The target was the cyclophilin-type PPIase domain of human PPIL2, a RING-type E3 ubiquitin-protein ligase.

Target sequence: KKGYVRLHTNKGDLNLELHCDLTPKTCENFIRLCKKHYYDGTIFHRSIRNFVIQGGDPTGTGTGGESYWGKPFKDEFRPNLSHTGRGILSMANSGPNSNRSQFFITFRSCAYLDKKHTIFGRVVGGFDVLTAMENVESDPKTDRPKEEIRIDATTV

Starting minibinder: MRNVDDMTDEELMILAARFYRRVFIVPDPFSGLKGKAYTNAVLEAFASNPEYQEQLEKFARDFGDDPEKRELTALFRQLLERYRREKR

Structure prediction before any mutation:
């Protein structure tokens, strides 16, 4: 079964399809964090054109965020899921089995990340919003968007 | 293409940090270091760790069609080669 989440951002809505059937723990984490309003007000702190946009850290620093359970959880790699194409939703981490709350969305294929980051969904609507996000210029030293890109709310 | 011998220590630190953060999405383990110490820590990691070397090659292949990332990779390889020579 698939799950569905809408991110209501200050650039518009992104509609996400979640692979609850393939990555159940990762999807449960994301859905439960959305339901407790954990992502409300968080920013995409890192965005790199023709690569990825990353968010899900309430501190906005890139070093924060907790899983729903308060501890890191295992990777859920699947051979039929690859970072092929634009709009792949995947978990950021700090090494093997260290998933917490941070996630990224691909702007293009990033197959070199396969088997290092859990793919748990994809963008199914709002590609114009994703493009608007990509077009926000980032600081070349930090990759932080010069104009804030923010999740205002989520709808499960 | 720029030559790393013409770059300041600050520019080299930024180059190393930018390259690391594209090859790995994980937090930078060397972020507590400054200047040349940071740069040398990144370079030593890529010089001595086969996993880092493998990830570099995968990144270079995946982004061979991207001029900006190709240039970043070429500059980092230049810096890594210099680092290796200077260690001898």
């Amino acid at each position: 079964k698939k799950g569905y989440v809408r991110l209501h951002t200050n650039k518009g809505d992104l509609n996400l399809e979640l692979h609850c059937d393939l990555t159940p723990k990762t999807c449960e984490n994301f859905i439960r964090l959305c339901k407790k309003h954990y992502y409300d007000g968080t920013i995409f702190h890192r965005s790199i054109r023709n690569f990825v946009i990353q968010g899900g850290d309430p501190t906005g620093t890139g070093t924060g965020g907790e899983s729903y359970w308060g501890k890191p959880f295992k990777d859920e790699f699947r051979p039929n899921l690859s970072h092929t194409g634009r709009g792949i939703l995947s978990m950021a981490n700090s090494g093997p089995n260290s998933n917490r709350s941070q996630f990224f969305i691909t702007f293009r294929s990033c197959a070199y990340l396969d088997k290092k980051h859990t793919i748990f969904g994809r963008v199914v609507g709002g590609f114009d919003v994703l493009t608007a996000m990509e077009n926000v210029e980032s600081d070349p030293k930090t990759d932080r968007p010069k104009e804030e890109i923010r999740i205002d709310a989520t709808t499960v | 293409m720029r030559n790393v011998d013409d770059m300041t220590d600050e520019e080299l630190m930024i180059l190393a940090a930018r390259f690391y953060r594209r090859v790995f999405i994980v937090p930078d383990p060397f972020s507590g270091l400054k200047g040349k110490a940071y740069t040398n820590a990144v370079l030593e990691a890529f010089a001595s760790n086969p996993e880092y070397q493998e990830q570099l090659e995968k990144f270079a292949r995946d982004f061979g069609d991207d001029p900006e990332k190709r240039e970043l990779t070429a500059l980092f390889r230049q810096l890594l080669e210099r680092y290796r020579r200077e260690k001898r």

Every structure and binding effect here was computed, and none was measured.

## Candidate 1

The I25L+V26L+F59W+D65W variant showed far poorer predicted binding than the starting design, our first reference. Binder Ile25 had occupied a largely hydrophobic pocket lined by the target's Phe51, Phe104, Leu113 and His117, and binder Phe59 had rested against target Tyr112. Now the binder could not be placed reliably, so no single swap could be blamed.

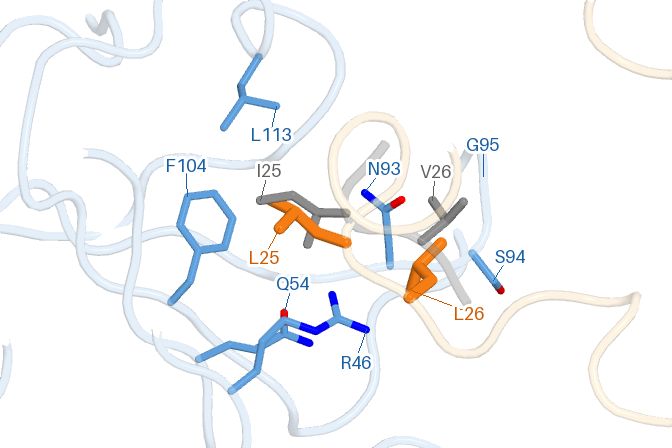
I25L+V26L near target Gln54, Asn93, Phe104 and Leu113, with old side chains gray, new ones orange and target residues blue. In every panel, a dashed line is a polar contact in that particular model; the text follows the consensus of the predictions, so the two can differ.

## Candidate 2

Consider I25V+V26H+D62F+K69Q, which worsened modelled binding. The binder's smaller Val25 gained backbone hydrogen bonds but no longer reached target Leu113, and its Arg22 lost a salt bridge to target Asp143. Those losses may have outweighed the broader packing of binder Phe62.

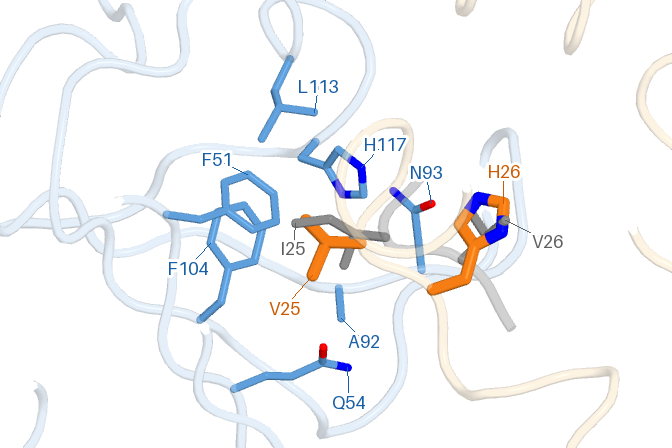
I25V+V26H beside target Phe51, Asn93, Leu113 and His117.

## Candidate 3

When M13E+Q55R was introduced, the computed verdict was weaker binding. Binder residue 13 had no lasting target contact either way. Binder Gln55 had hydrogen-bonded to the backbone of target Tyr112; arginine gave that up and put positive charge beside target Lys116. Any such cost probably depended on the surrounding residues.

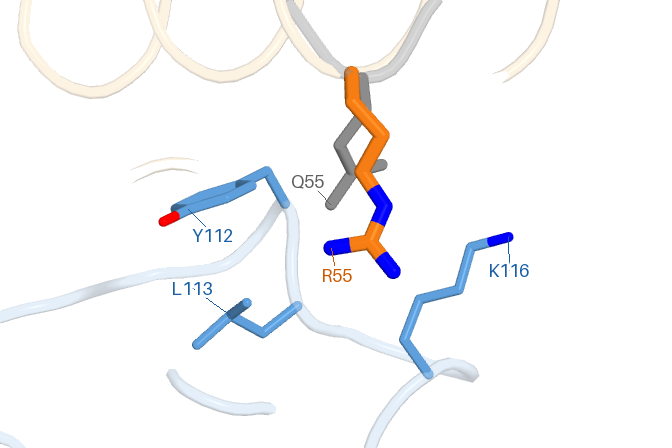
Q55R beside target Tyr112, Leu113 and Lys116.

## Candidate 4

The V26I+D62E variant showed essentially unchanged predicted binding. The binder's longer Glu62 formed a salt bridge with target Arg108, and its Ile26 settled against target Asn93 and Ser94. The contacts did not explain why these additions brought no gain.

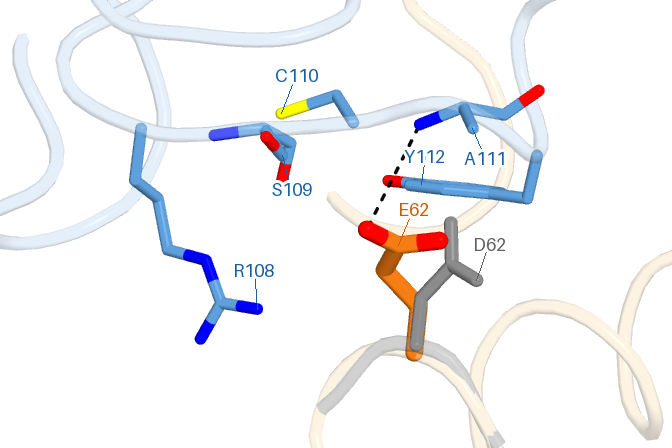
D62E along the target stretch from Arg108 to Tyr112.

## Candidate 5

Take R18Y+V23M+F63W+K69Y, which sharply worsened expected binding. Binder Phe63 had nestled among target Phe51, Arg108 and Tyr112, whereas tryptophan kept only Arg108, perhaps because its larger ring fitted poorly. The binder also lost Arg18's hydrogen bond to the backbone of target Pro140 and Arg22's salt bridge to target Asp143, so the damage could have had several sources.

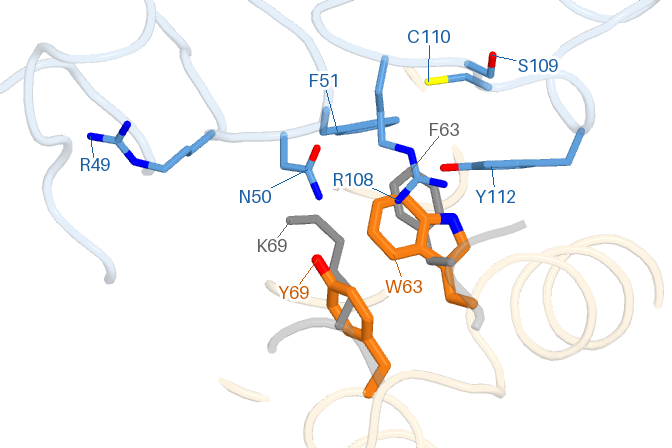
F63W+K69Y near target Arg49, Phe51, Arg108 and Tyr112.

## Candidate 6

With I25L+A41S+V42I+K69M, the modelled verdict was little change, and the start remained the reference. Binder Leu25 still met target Phe51, Phe104, Leu113 and His117, while binder Met69 added packing against that same Phe51. The other two swaps made no stable target contact. Leucine could apparently serve in the pocket, so I25L alone was an unlikely explanation for the first candidate.

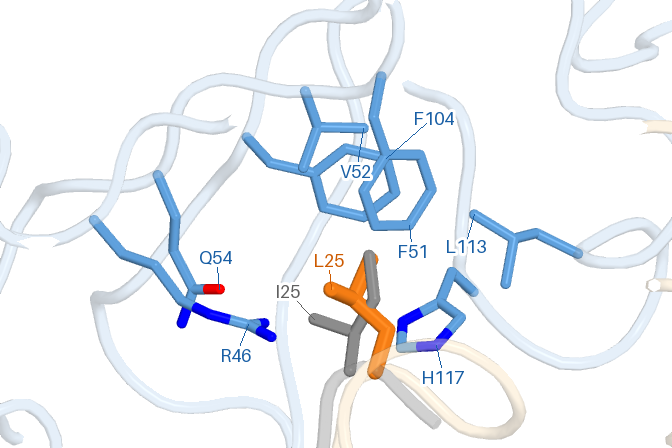
I25L among target Phe51, Phe104, Leu113 and His117.

## Candidate 7

The I25Y+D65K variant showed much poorer predicted binding, with no trustworthy arrangement of the complex. Binder Asp65 had made no consistent target contact, which pointed suspicion at the pocket. Tyrosine's ring and polar hydroxyl may not have fitted where isoleucine had, although the swaps were not tested separately.

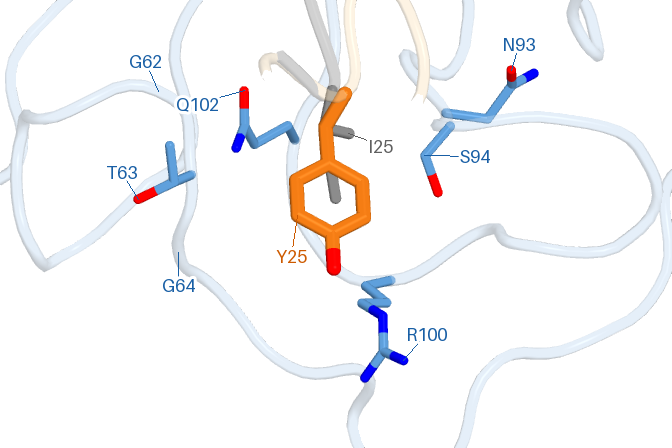
I25Y, with the old binder laid onto the new pose, near target Gly62, Asn93, Arg100 and Gln102.

## Candidate 8

Consider V26G+Q55R+K58G+R77L, which improved computed binding; all four swaps entered the reference. This time binder Arg55 hydrogen-bonded to target His117, and binder Glu54 formed a salt bridge with target Lys116, possibly offsetting the repulsion arginine brought. The glycines only grazed the target but may have let neighbouring residues adjust, while binder Leu77 stayed out of steady contact. The credit belonged to the group.

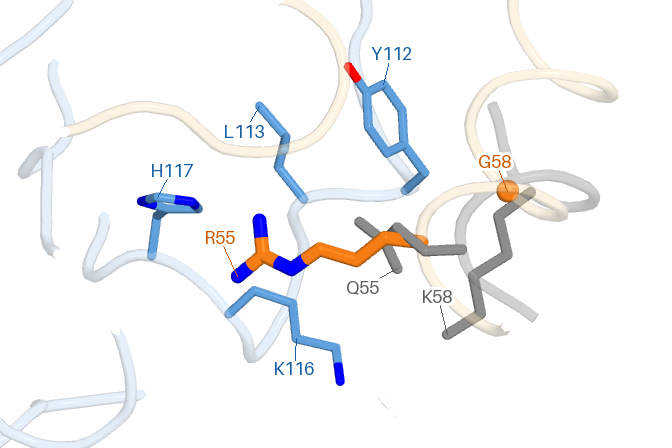
Q55R+K58G near target Tyr112, Lys116 and His117.

## Candidate 9

When R21E+R22V+F24Y+R55Y was introduced, the prediction was severe impairment, and no dependable binding mode emerged. In the reference, binder Arg21 and Arg22 had both paired with target Asp143. Removing both positive charges and adding a negative one plausibly spoiled that attraction, though the binder also lost the Arg55 that had bonded to target His117.

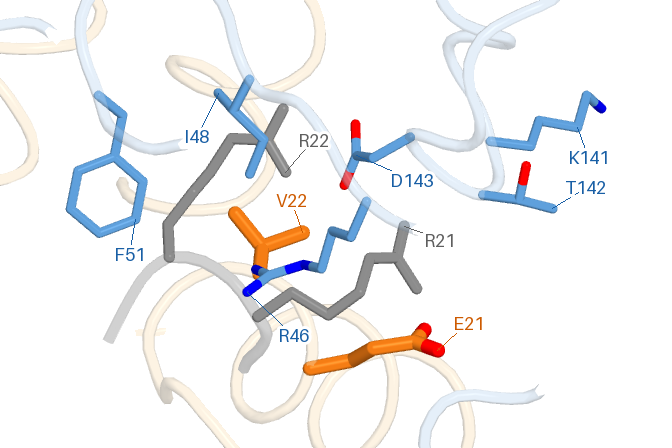
R21E+R22V near target Arg46, Ile48, Phe51 and Asp143.

## Candidate 10

The R22K+V23I variant showed better predicted binding and became the reference. Binder Lys22 did what arginine had done, lying against target Ile48 and Phe51 and pairing with target Asp143. Binder Ile23, like valine, only brushed the target. Elsewhere, binder Glu51 gained a salt bridge to target Lys116, and binder Phe63 reached target Cys110, so the benefit may have been indirect.

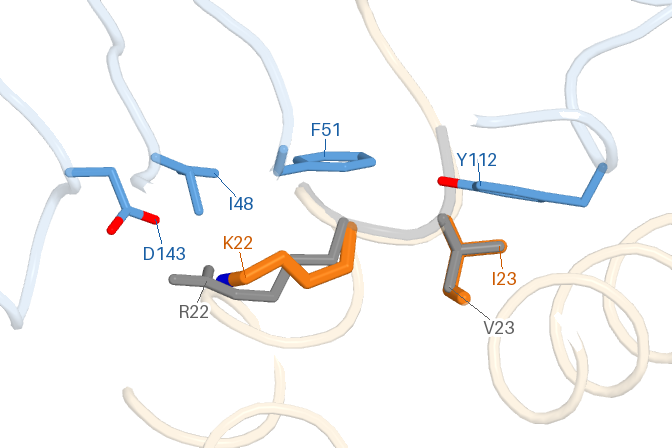
R22K+V23I beside target Ile48, Phe51, Tyr112 and Asp143.

## Candidate 11

Now take M13E+K22R+F24M+E51D, which slightly improved modelled binding and was carried forward. Arginine returned to binder position 22 with the same partners, and binder Asp51 preserved the salt bridge to target Lys116. The binder's Glu13 and Met24 had little or no target contact. Its Arg21 gained a hydrogen bond to the backbone of target Thr142, but nothing clearly accounted for the small advance.

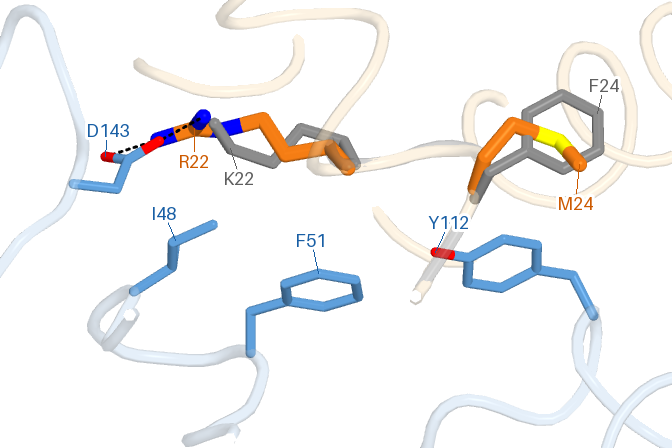
K22R+F24M with target Ile48, Phe51, Tyr112 and Asp143.

## Candidate 12

With I14W+R21Y, the computed verdict was about the same binding, so the reference stood. Binder Tyr21 surrendered arginine's salt bridge to target Asp143 and its hydrogen bonds to the target backbone, but also removed a like charge beside target Arg46. Binder Trp14 spread over target Pro140 and Lys141, hydrogen-bonding to the latter's backbone. Gains and losses may have cancelled.

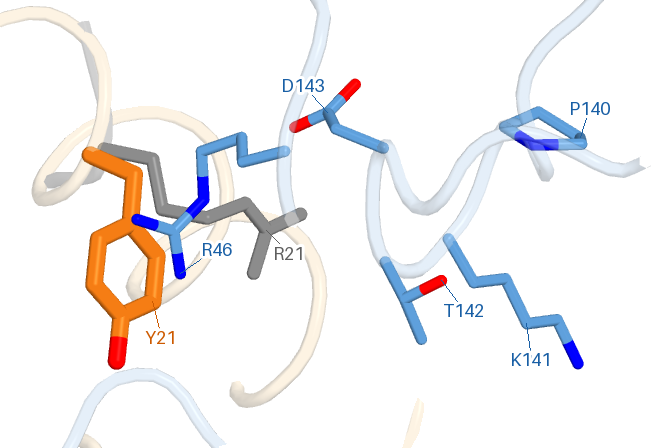
R21Y near target Arg46, Lys141, Thr142 and Asp143.

## Candidate 13

The F19M+F63M+G64S+L75Q variant showed roughly unchanged predicted binding and was not kept. Of these binder positions, only 63 consistently touched the target. Methionine there retained target Phe51 and Arg108 but lost Tyr112, while binder Phe59 gained contact with target Phe51. A flexible hydrophobic chain seemed an adequate substitute for the ring.

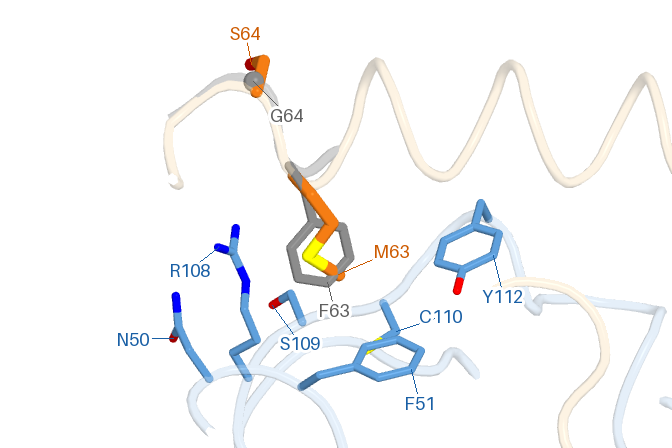
F63M+G64S near target Phe51, Arg108 and Tyr112.

## Candidate 14

Consider I23V+K69H, which left expected binding about where it was and the reference in place. Binder His69 kept lysine's hydrogen bond to the backbone of target Arg49 but lost contact with target Phe51, which binder Phe59 picked up. Binder residue 23 remained peripheral, and both positions appeared to tolerate modest changes.

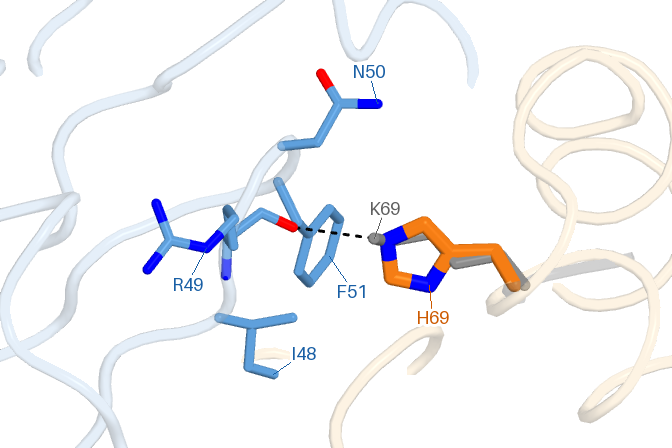
K69H beside target Ile48, Arg49, Asn50 and Phe51.

## Candidate 15

When E54D+R55E+F59V+D62M was introduced, the modelled verdict was far weaker binding. Binder Glu55 gained a salt bridge to target Lys116 but lost the bond to target His117, and the binder's shortened Asp54 no longer reached that lysine. Binder Met62 could not reproduce aspartate's hydrogen bonds to the backbone of target Ala111 and Tyr112, while binder Val59 offered that tyrosine a smaller surface. One new charge pair probably could not repay the combined losses.

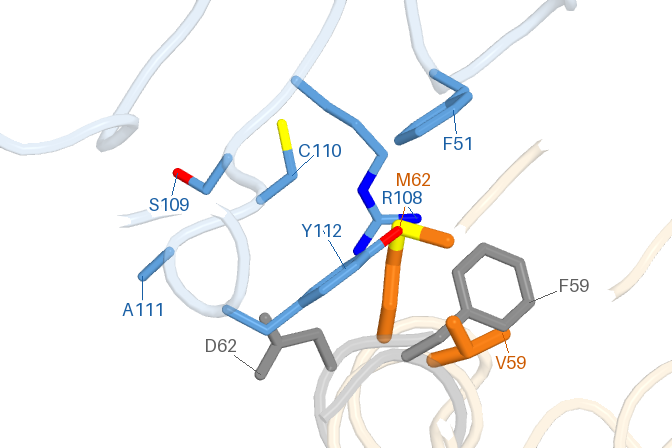
D62M+F59V near target Phe51, Arg108, Ala111 and Tyr112.

## The design and its target

Candidate 11 was the best overall, with far better predicted binding than the start. It carried M13E+V23I+F24M+V26G+E51D+Q55R+K58G+R77L.

Final sequence: MRNVDDMTDEELEILAARFYRRIMIGPDPFSGLKGKAYTNAVLEAFASNPDYQERLEGFARDFGDDPEKRELTALFLQLLERYRREKR

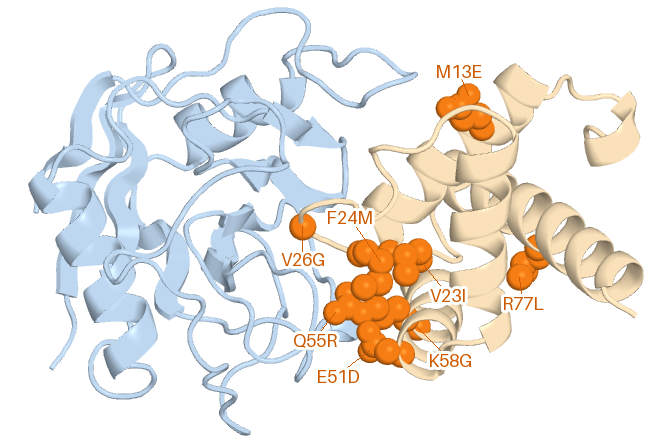
The whole final complex, with the target pale blue, the binder pale orange and side chains that differ from the start as orange spheres.

So what did this target want? The predictions favored a medium-sized aliphatic side chain at binder position 25, isoleucine or possibly leucine, in the pocket of target Phe51, Phe104, Leu113 and His117. On the binder's first helix, they favored arginine or lysine at 22 to cover target Ile48 and Phe51 and pair with target Asp143. Binder Ile14, Arg18 and Arg21 held the target loop from Pro140 to Asp143, although tryptophan at 14 with tyrosine at 21 did about as well.

On the binder's third helix, the favored arrangement put acids at 51 and 54 around target Lys116, with arginine at 55 reaching target His117. It also placed an acid at 62 against the target backbone near Ala111, phenylalanine at 59 against target Tyr112, and phenylalanine or methionine at 63 against target Phe51.

The warnings were less certain, because every candidate combined several swaps. The predictions disfavored designs that put tyrosine or valine at binder position 25, placed tryptophan at 59 or 63, removed both positive charges at 21 and 22, or stripped several of the third helix's polar contacts at once.